The target is a Sel1 repeat-containing protein from Pseudomonadota; Sel1 repeats are pairs of short helices that stack into a curved scaffold.

Target sequence: MKTSLILVLMLSTWQLCARDYGLHFDDNGQIIKPDQALLAQGLDDEKDGFRNSALKNFKQSAEYGNHLAMSLVGFYLMQDKDYVNSLAWYKLVDLSAMPNRAYIEKLIQDLELYLSPQELTKANQIKSELAETYGKHPTLLRREQWKNNLQFTGTHLNGHIPSFLQIQLNSGLVVTGQDVKRQVEDFIYNYEFNLGLGEVTLDDVEVIEADDIDSADNNNEQ

The binder is a small protein of three helices, shown here as it stood at the outset.

Starting binder sequence: DRILPIFKKILVDELKELVDQLQKAADDGNRREVLYIVIEILIIYRMYKRADDDDDDDDDDDDDDDDEIEKLISKVKKLVDSFSDSFSSLSRRR

A model of the two together, with the target as the first chain:
Amino acid sequence: MKTSLILVLMLSTWQLCARDYGLHFDDNGQIIKPDQALLAQGLDDEKDGFRNSALKNFKQSAEYGNHLAMSLVGFYLMQDKDYVNSLAWYKLVDLSAMPNRAYIEKLIQDLELYLSPQELTKANQIKSELAETYGKHPTLLRREQWKNNLQFTGTHLNGHIPSFLQIQLNSGLVVTGQDVKRQVEDFIYNYEFNLGLGEVTLDDVEVIEADDIDSADNNNEQ
Amino acid sequence: DRILPIFKKILVDELKELVDQLQKAADDGNRREVLYIVIEILIIYRMYKRADDDDDDDDDDDDDDDDEIEKLISKVKKLVDSFSDSFSSLSRRR
Repeated sequence: MKTSLILVLMLSTWQLCARDYGLHFDDNGQIIKPDQALLAQGLDDEKDGFRNSALKNFKQSAEYGNHLAMSLVGFYLMQDKDYVNSLAWYKLVDLSAMPNRAYIEKLIQDLELYLSPQELTKANQIKSELAETYGKHPTLLRREQWKNNLQFTGTHLNGHIPSFLQIQLNSGLVVTGQDVKRQVEDFIYNYEFNLGLGEVTLDDVEVIEADDIDSADNNNEQ
Repeated sequence: DRILPIFKKILVDELKELVDQLQKAADDGNRREVLYIVIEILIIYRMYKRADDDDDDDDDDDDDDDDEIEKLISKVKKLVDSFSDSFSSLSRRR
């Protein structure tokens, strides 16, 4: 009877740590942030040919401030030859937060050479309207709201990361509450344009060539 | 249309820059940076392939860009394999 009670308490604690926190981790102990998860879902949808679903996921990722997702929306609009909206989305990208992203500046310059002054005025108006959703401040607020919805205590103390938090990953790595707090604060306040590293391994380069080739270009795998 | 071929060439230039950064990160042994740059290369490569599939222009310039892209991807594979071999060599010390 006492042994059964201890087992139930341990199982309940384990389930609380694993399920009620709503956190997913890569193999290196990095939290898979909501913008990264949405971007990955959009890329899967794009691979499967579900273009409308991919675009929706890229926009949702962009709502958290993911500028790579913003550039993918811009790319989709360019494919549709909607150059005015494409330019507006590319102008949302904060190039100061994206080192080595000079190609977006060049693309903006080239689009501005091809568009009429009236189209440029409209693109700037659309960009200003988009910034109400995808700008620096509203995206920061969404990252804070994501933290505040995490249920570490199961009470009105949402967003407090308990010191007793320990999550054992399938790799055997243990993620501590201090690590979780640091990662969450970096995501909210020190947001950097990153995809997230845990779902990509050195083997993924080979997988991508297999996934990206609809033709028989991989015939030399013998 | 004119914009799509220009965009494809811009993506080729970005891939070149990312491959150079990957080389530097691999030489430094910075595993986290290597994985991050690989992710960016994968995304830019996918955008290039989609732009290439949608391009109605069949001129010979596309063939030259395709060869350069495949050369860059081959270099990425070699860098990733070399970096992974270094990691595997350390694992064999068990």

The binding site combines a helical surface with a neighbouring loop. On the target's helices, Leu72, Phe75, Met78, Tyr83, Tyr103, Leu107 and Tyr114 offer greasy and aromatic surface, edged by charged residues such as Glu46, Lys81, Lys106 and Asp110. The loop supplies Leu195, Leu197 and Val200, followed by a helix carrying Leu202, Val205, Ile208 and Glu209. In the starting model, binder helix 1 lay along the aromatic surface, helix 2 ran from Glu46 to the loop, and helix 3 touched the area around Val205 and Glu209.

The structures and binding effects described here were all calculated, and only experiments could confirm them. Each variant was built on the best design so far, called the template, and compared with it.

Variant 1: I3M

The swap I3M, near the start of binder helix 1, was predicted to be helpful, and Met3 entered the template. Ile3 had packed against the target's Met78, Tyr83 and Tyr114. Met3 kept all three and added Asp110 and Leu111, while the binder settled into a slightly different position. A longer, flexible, still greasy side chain probably suited this spot because it could reach more of the surface.

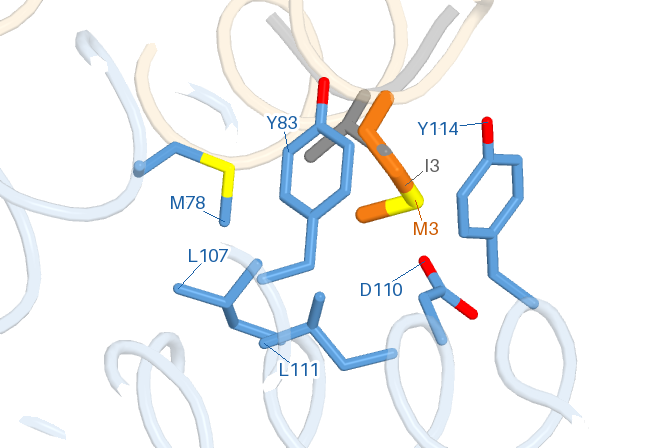
Close-up of I3M, with the old side chain in gray, the new one in orange and target residues including Met78, Tyr83, Leu111 and Tyr114 in blue. Throughout, dashed lines are the polar contacts of just the one model drawn; the text follows the consensus of the predictions, so the two can differ.

Variant 2: I6L and R31D

This variant paired I6L in helix 1 with R31D in helix 2. Together the swaps were predicted to be harmless, neither helping nor hurting noticeably, so the template kept Ile6 and Arg31. Ile6 had packed on the target's Asp110, a contact Leu6 did not hold. Arg31 had only grazed the target's Asn28, and Asp31 made no lasting contact. The binder also shifted, and its Val38 and Ile43 lost their packing on Val205 and Leu68. The contacts alone do not show why these losses cost so little.

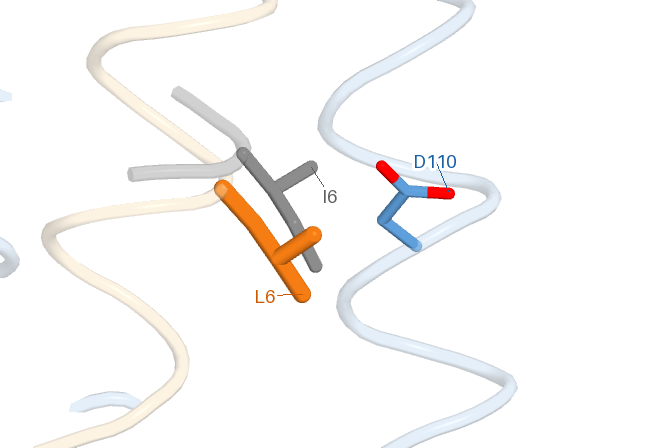
Close-up of I6L beside the target's Asp110.

Variant 3: L18F and Y45K

Here L18F, toward the end of helix 1, was combined with Y45K in helix 2. The pair was predicted to be harmful, and the template was left unchanged. Phe18 packed on the target's Asn100 just as Leu18 had. Tyr45 had no lasting contact in the template, and Lys45 merely brushed Glu209, despite their opposite charges. Nothing in these contacts accounts for the decline, and the two swaps were not separated.

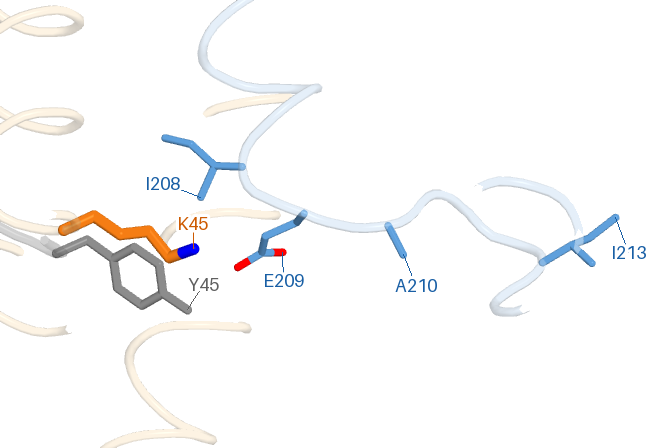
Close-up of Y45K near the target's Ile208, Glu209 and Ile213.

Variant 4: I39K

I39K, a single swap in the middle of helix 2, was predicted to be helpful, so Lys39 was carried forward. Ile39 had packed on the target's Leu195 and Val200; Lys39 packed on Leu197 and Val200 instead. Nearby, the binder's Val38 lost its contact with Val205. A likely reason for the gain is that lysine's long carbon chain could still cover the greasy loop while its charged end remained in water.

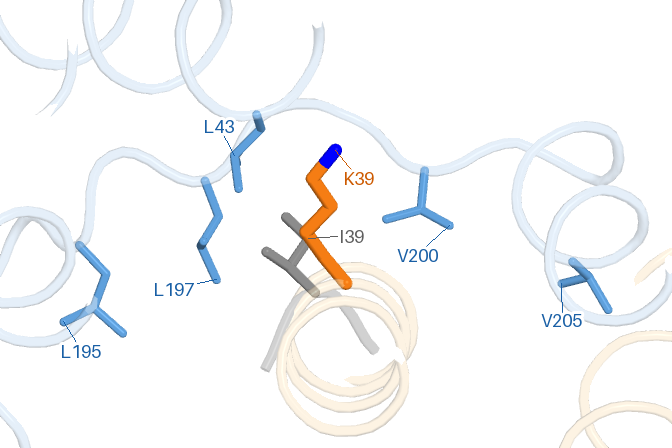
Close-up of I39K against the target loop, with Leu195, Leu197 and Val200 drawn.

Variant 5: F7L

F7L, on the face of helix 1 that meets the target, was predicted to be harmless, making no real difference. The template retained Phe7. Both side chains packed on the target's Phe75 and Leu107, although the binder moved a little. Leucine is smaller and lacks the aromatic ring, but it is still greasy, which may be enough here.

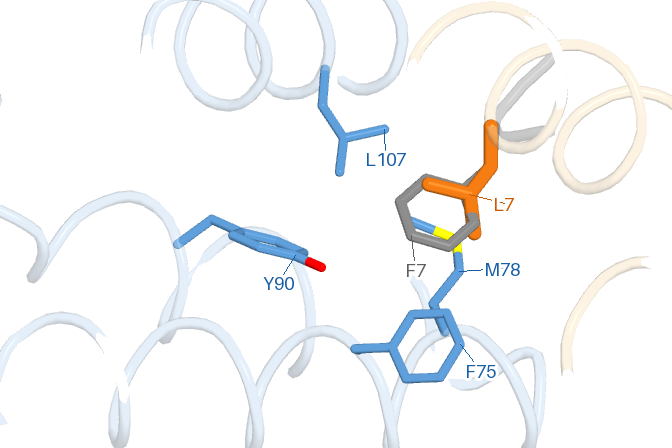
Close-up of F7L among the target's Phe75, Met78, Tyr90 and Leu107.

Variant 6: L42M

The swap L42M in helix 2 made little difference and was predicted to be harmless; Leu42 stayed in the template. Leu42 had packed on the target's Asp204 and Ile208, whereas Met42 turned to Leu202. At the binder's first residue, Asp1 gained a salt bridge with the target's Lys81. One greasy side chain had replaced another, so the exchange of contacts plausibly came out even.

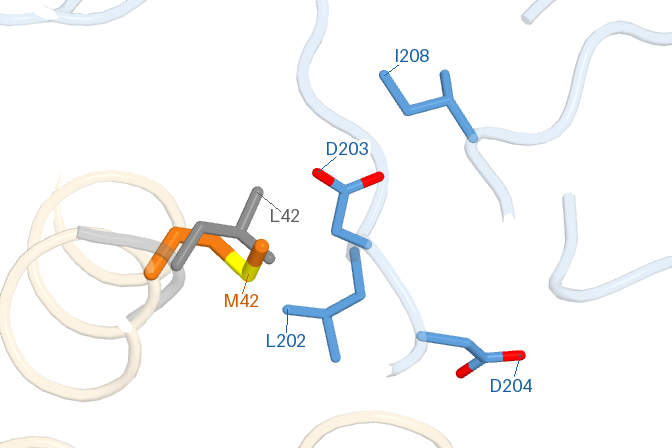
Close-up of L42M near the target's Leu202, Asp204 and Ile208.

Variant 7: I6V, I10L and M47Q

Three swaps were made at once: I6V and I10L in helix 1, and M47Q in helix 2. The combination was predicted to be helpful, and all three residues joined the template. Val6 kept the packing on the target's Asp110. Leu10 held Lys106 and Leu107 but gave up Tyr103, while Gln47 still packed on Leu72 and Phe75, as Met47 had. Elsewhere, the binder's Tyr45 lost Ile208. With no added contacts to point to, the gain remains unexplained, and it cannot be assigned to any one swap.

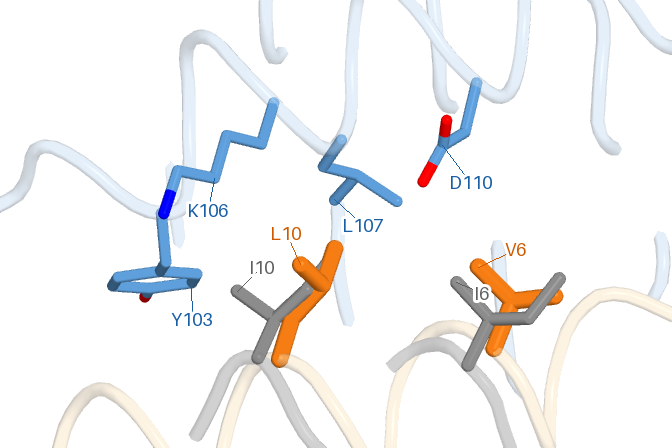
Close-up of I6V and I10L, with the target's Tyr103, Lys106, Leu107 and Asp110.

Variant 8: L4Q

L4Q, near the start of helix 1, was predicted to be harmless, with an effect too small to separate it from the template, where Leu4 remained. Leu4 had barely met the target's Met78. The side chain of Gln4 formed hydrogen bonds with the backbone of Met78 and with Tyr83. Around it, the binder's Asp1 gained contact with Tyr83, and Phe7 exchanged Tyr103 for Met78. The new polar contacts may simply have balanced the loss of a greasy side chain.

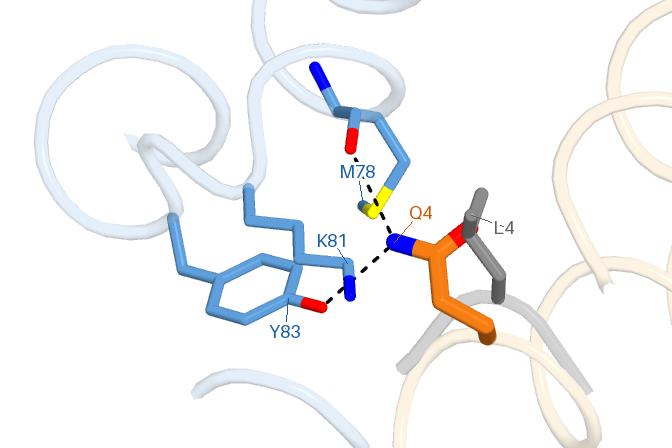
Close-up of L4Q beside the target's Met78, Lys81 and Tyr83.

Variant 9: L11F and K39D

This variant joined L11F in helix 1 to K39D in helix 2. It was predicted to be strongly harmful, and the template kept Leu11 and Lys39. Leu11 had packed on the target's Tyr103; Lys39 had packed on Val200, with its side chain hydrogen-bonded to the backbone of Leu197. The model of the new complex was too uncertain for its contacts to be read. Aspartate is short and negatively charged, so it probably could not replace lysine's long chain over the loop, but the larger Phe11 may share the blame.

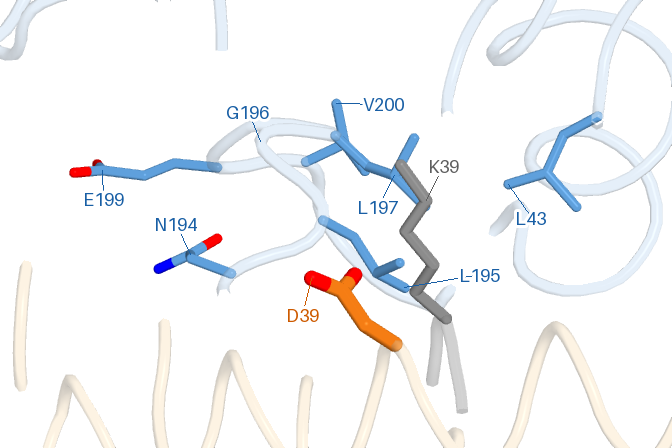
Close-up of K39D near the target's Leu195, Leu197, Glu199 and Val200.

Variant 10: M3E and E70K

M3E in helix 1 was tried together with E70K in helix 3. The pair was predicted to be strongly harmful, so Met3 and Glu70 stayed. Met3 had packed on the target's Tyr83, Asp110, Leu111 and Tyr114. Glu3 instead formed a salt bridge with Lys81, and its backbone made a hydrogen bond to Tyr114. Lys70 packed on Ala216, where Glu70 had barely touched Asn220. The binder shifted, and its Val6 lost Asp110 while Arg46 lost Lys47. One salt bridge probably did not repay the greasy packing given up at position 3, though the part played by Lys70 is unknown.

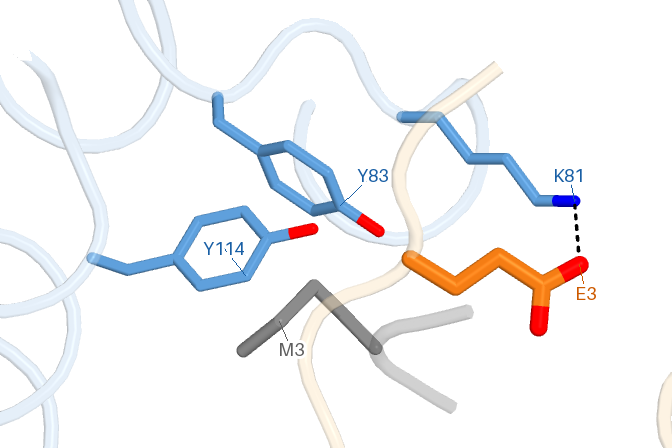
Close-up of M3E, with the old binder laid onto the new pose and the target's Lys81, Tyr83 and Tyr114 drawn.

Variant 11: D1E and K39H

The swaps were D1E, at the binder's first residue, and K39H in helix 2. Together they were predicted to be strongly harmful, leaving Asp1 and Lys39 in place. Glu1 packed on the target's Lys81, and its backbone formed a hydrogen bond to Tyr83. His39 packed on Leu195, Leu197 and Val200, but the hydrogen bond from Lys39 to the backbone of Leu197 was gone. The binder's Leu35 also lost Val200. So much contact remained that these changes do not fully explain such a large drop.

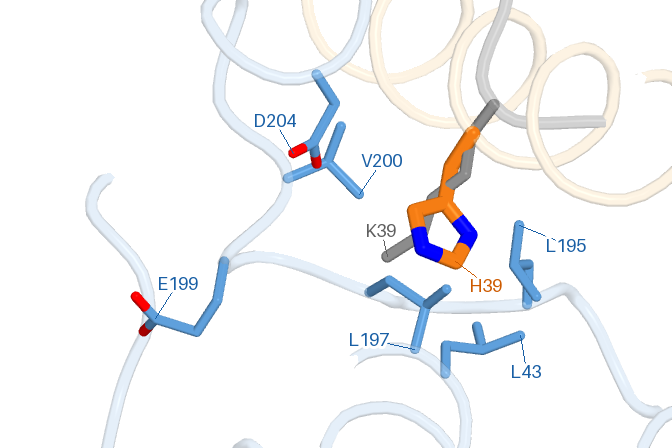
Close-up of K39H on the target loop, with Leu195, Leu197 and Val200 drawn.

Variant 12: E40Q and R50M

Two helix 2 swaps, E40Q and R50M, were predicted to be helpful together, and both entered the template. Gln40 kept its packing on the target's Leu197 but lost Glu40's salt bridge with Arg101. Arg50 had packed on Phe75 while lying close to the target's Arg51, which carries the same charge. Met50 packed on Glu46, Phe75, Tyr76 and Gln79. Replacing a crowded positive charge with a greasy side chain likely contributed, but the pair was never split.

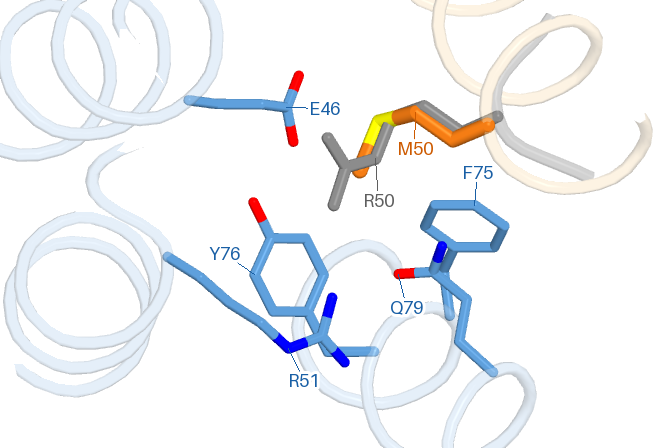
Close-up of R50M among the target's Glu46, Arg51, Phe75, Tyr76 and Gln79.

Variant 13: E14K

E14K, a single charge-reversing swap in helix 1, was predicted to be strongly harmful, and Glu14 was retained. Glu14 had packed on the target's Tyr103. Lys14 kept that contact and added packing and a hydrogen bond to Asn100. Farther away, the binder's Arg46 lost Glu46 and Lys47, and Gln47 lost Phe75. The local contacts therefore looked richer, and they do not reveal why the reversed charge was so costly.

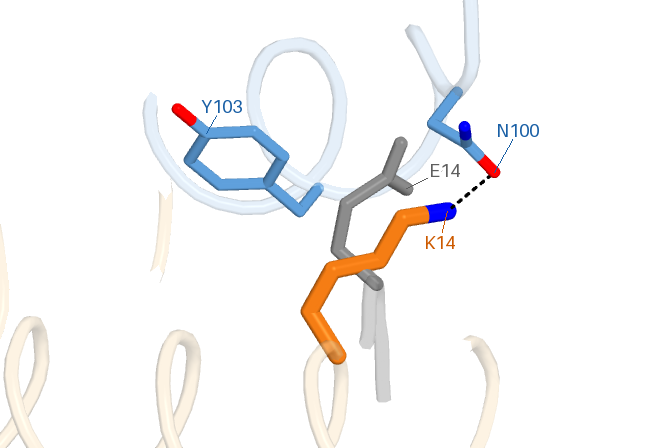
Close-up of E14K beside the target's Asn100 and Tyr103.

Variant 14: E70Q

E70Q, in helix 3, was predicted to be harmless, with no meaningful change, and the template kept Glu70. Neither Glu70 nor Gln70 held a lasting contact with the target. Removing a charge there probably mattered little because the side chain lies at the margin of the interface.

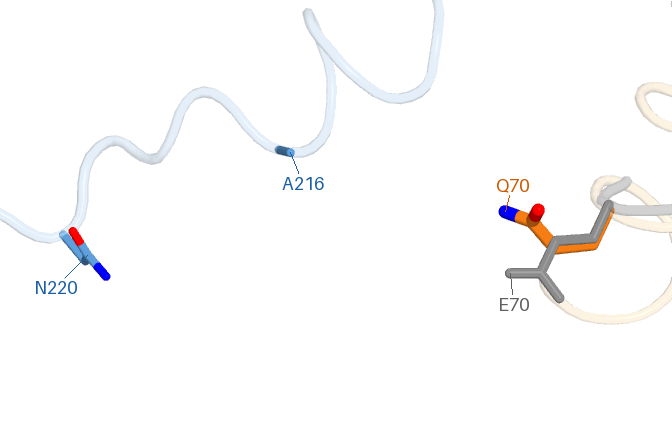
Close-up of E70Q, with the target's Ala216 and Asn220 drawn.

Variant 15: S74K

S74K, also in helix 3, was predicted to be harmless, leaving binding essentially level, and Ser74 remained. Neither side chain held the target. The binder shifted slightly: its Tyr36 gained Phe193, while Val80 lost Val205. With no contact of its own, Lys74 probably had little direct influence.

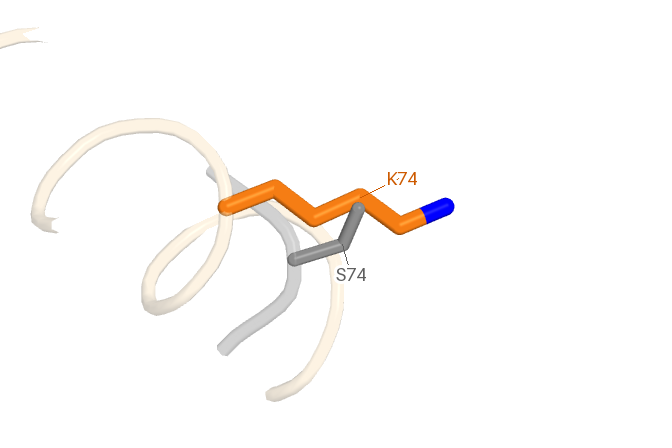
Close-up of S74K, where no target residue lies close enough to be drawn.

The final design

The best design was the template formed at variant 12, carrying I3M, I6V, I10L, I39K, E40Q, M47Q and R50M. Its predicted binding was far better than that of the starting binder.

Final binder sequence: DRMLPVFKKLLVDELKELVDQLQKAADDGNRREVLYIVKQILIIYRQYKMADDDDDDDDDDDDDDDDEIEKLISKVKKLVDSFSDSFSSLSRRR

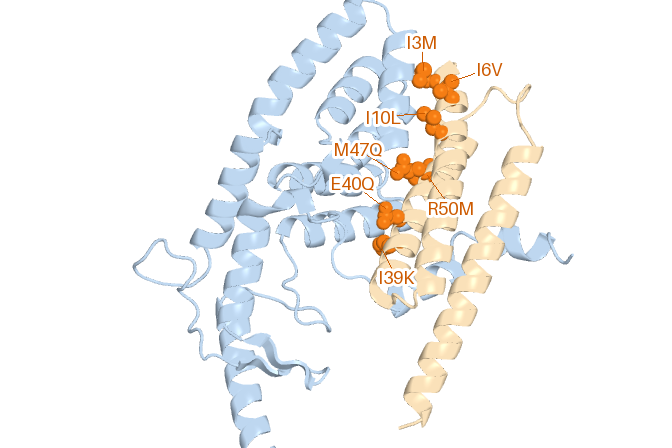
The whole final complex, with the target in pale blue, the binder in pale orange and the side chains that differ from the start as orange spheres.

What this target wants from a binder

The predictions favor a greasy first helix against the target's aromatic surface. Position 3 suits a long, uncharged side chain such as methionine; glutamate fared badly there, though only alongside another swap. Position 7 accepts phenylalanine or leucine. Valine at 6 and leucine at 10 belonged to a helpful trio, so their separate worth is unknown. Position 14 should stay glutamate rather than become lysine, the clearest warning about charge.

On helix 2, lysine at position 39 is favored over isoleucine for covering the loop around Leu197 and Val200. Aspartate and histidine there appeared only in strongly harmful pairs, so both are best avoided without being singly blamed. Position 42 tolerates leucine or methionine. Methionine at 50, facing Phe75 and Tyr76, looks promising, but its gain came jointly with glutamine at 40. Glutamine at 47 likewise rests on a combined result.

Positions 70 and 74 on helix 3 carry little of the interface, and their single swaps changed almost nothing. The broader lesson is to match greasy surface with greasy reach, place charges with care, and not assume that more contacts mean better predicted binding.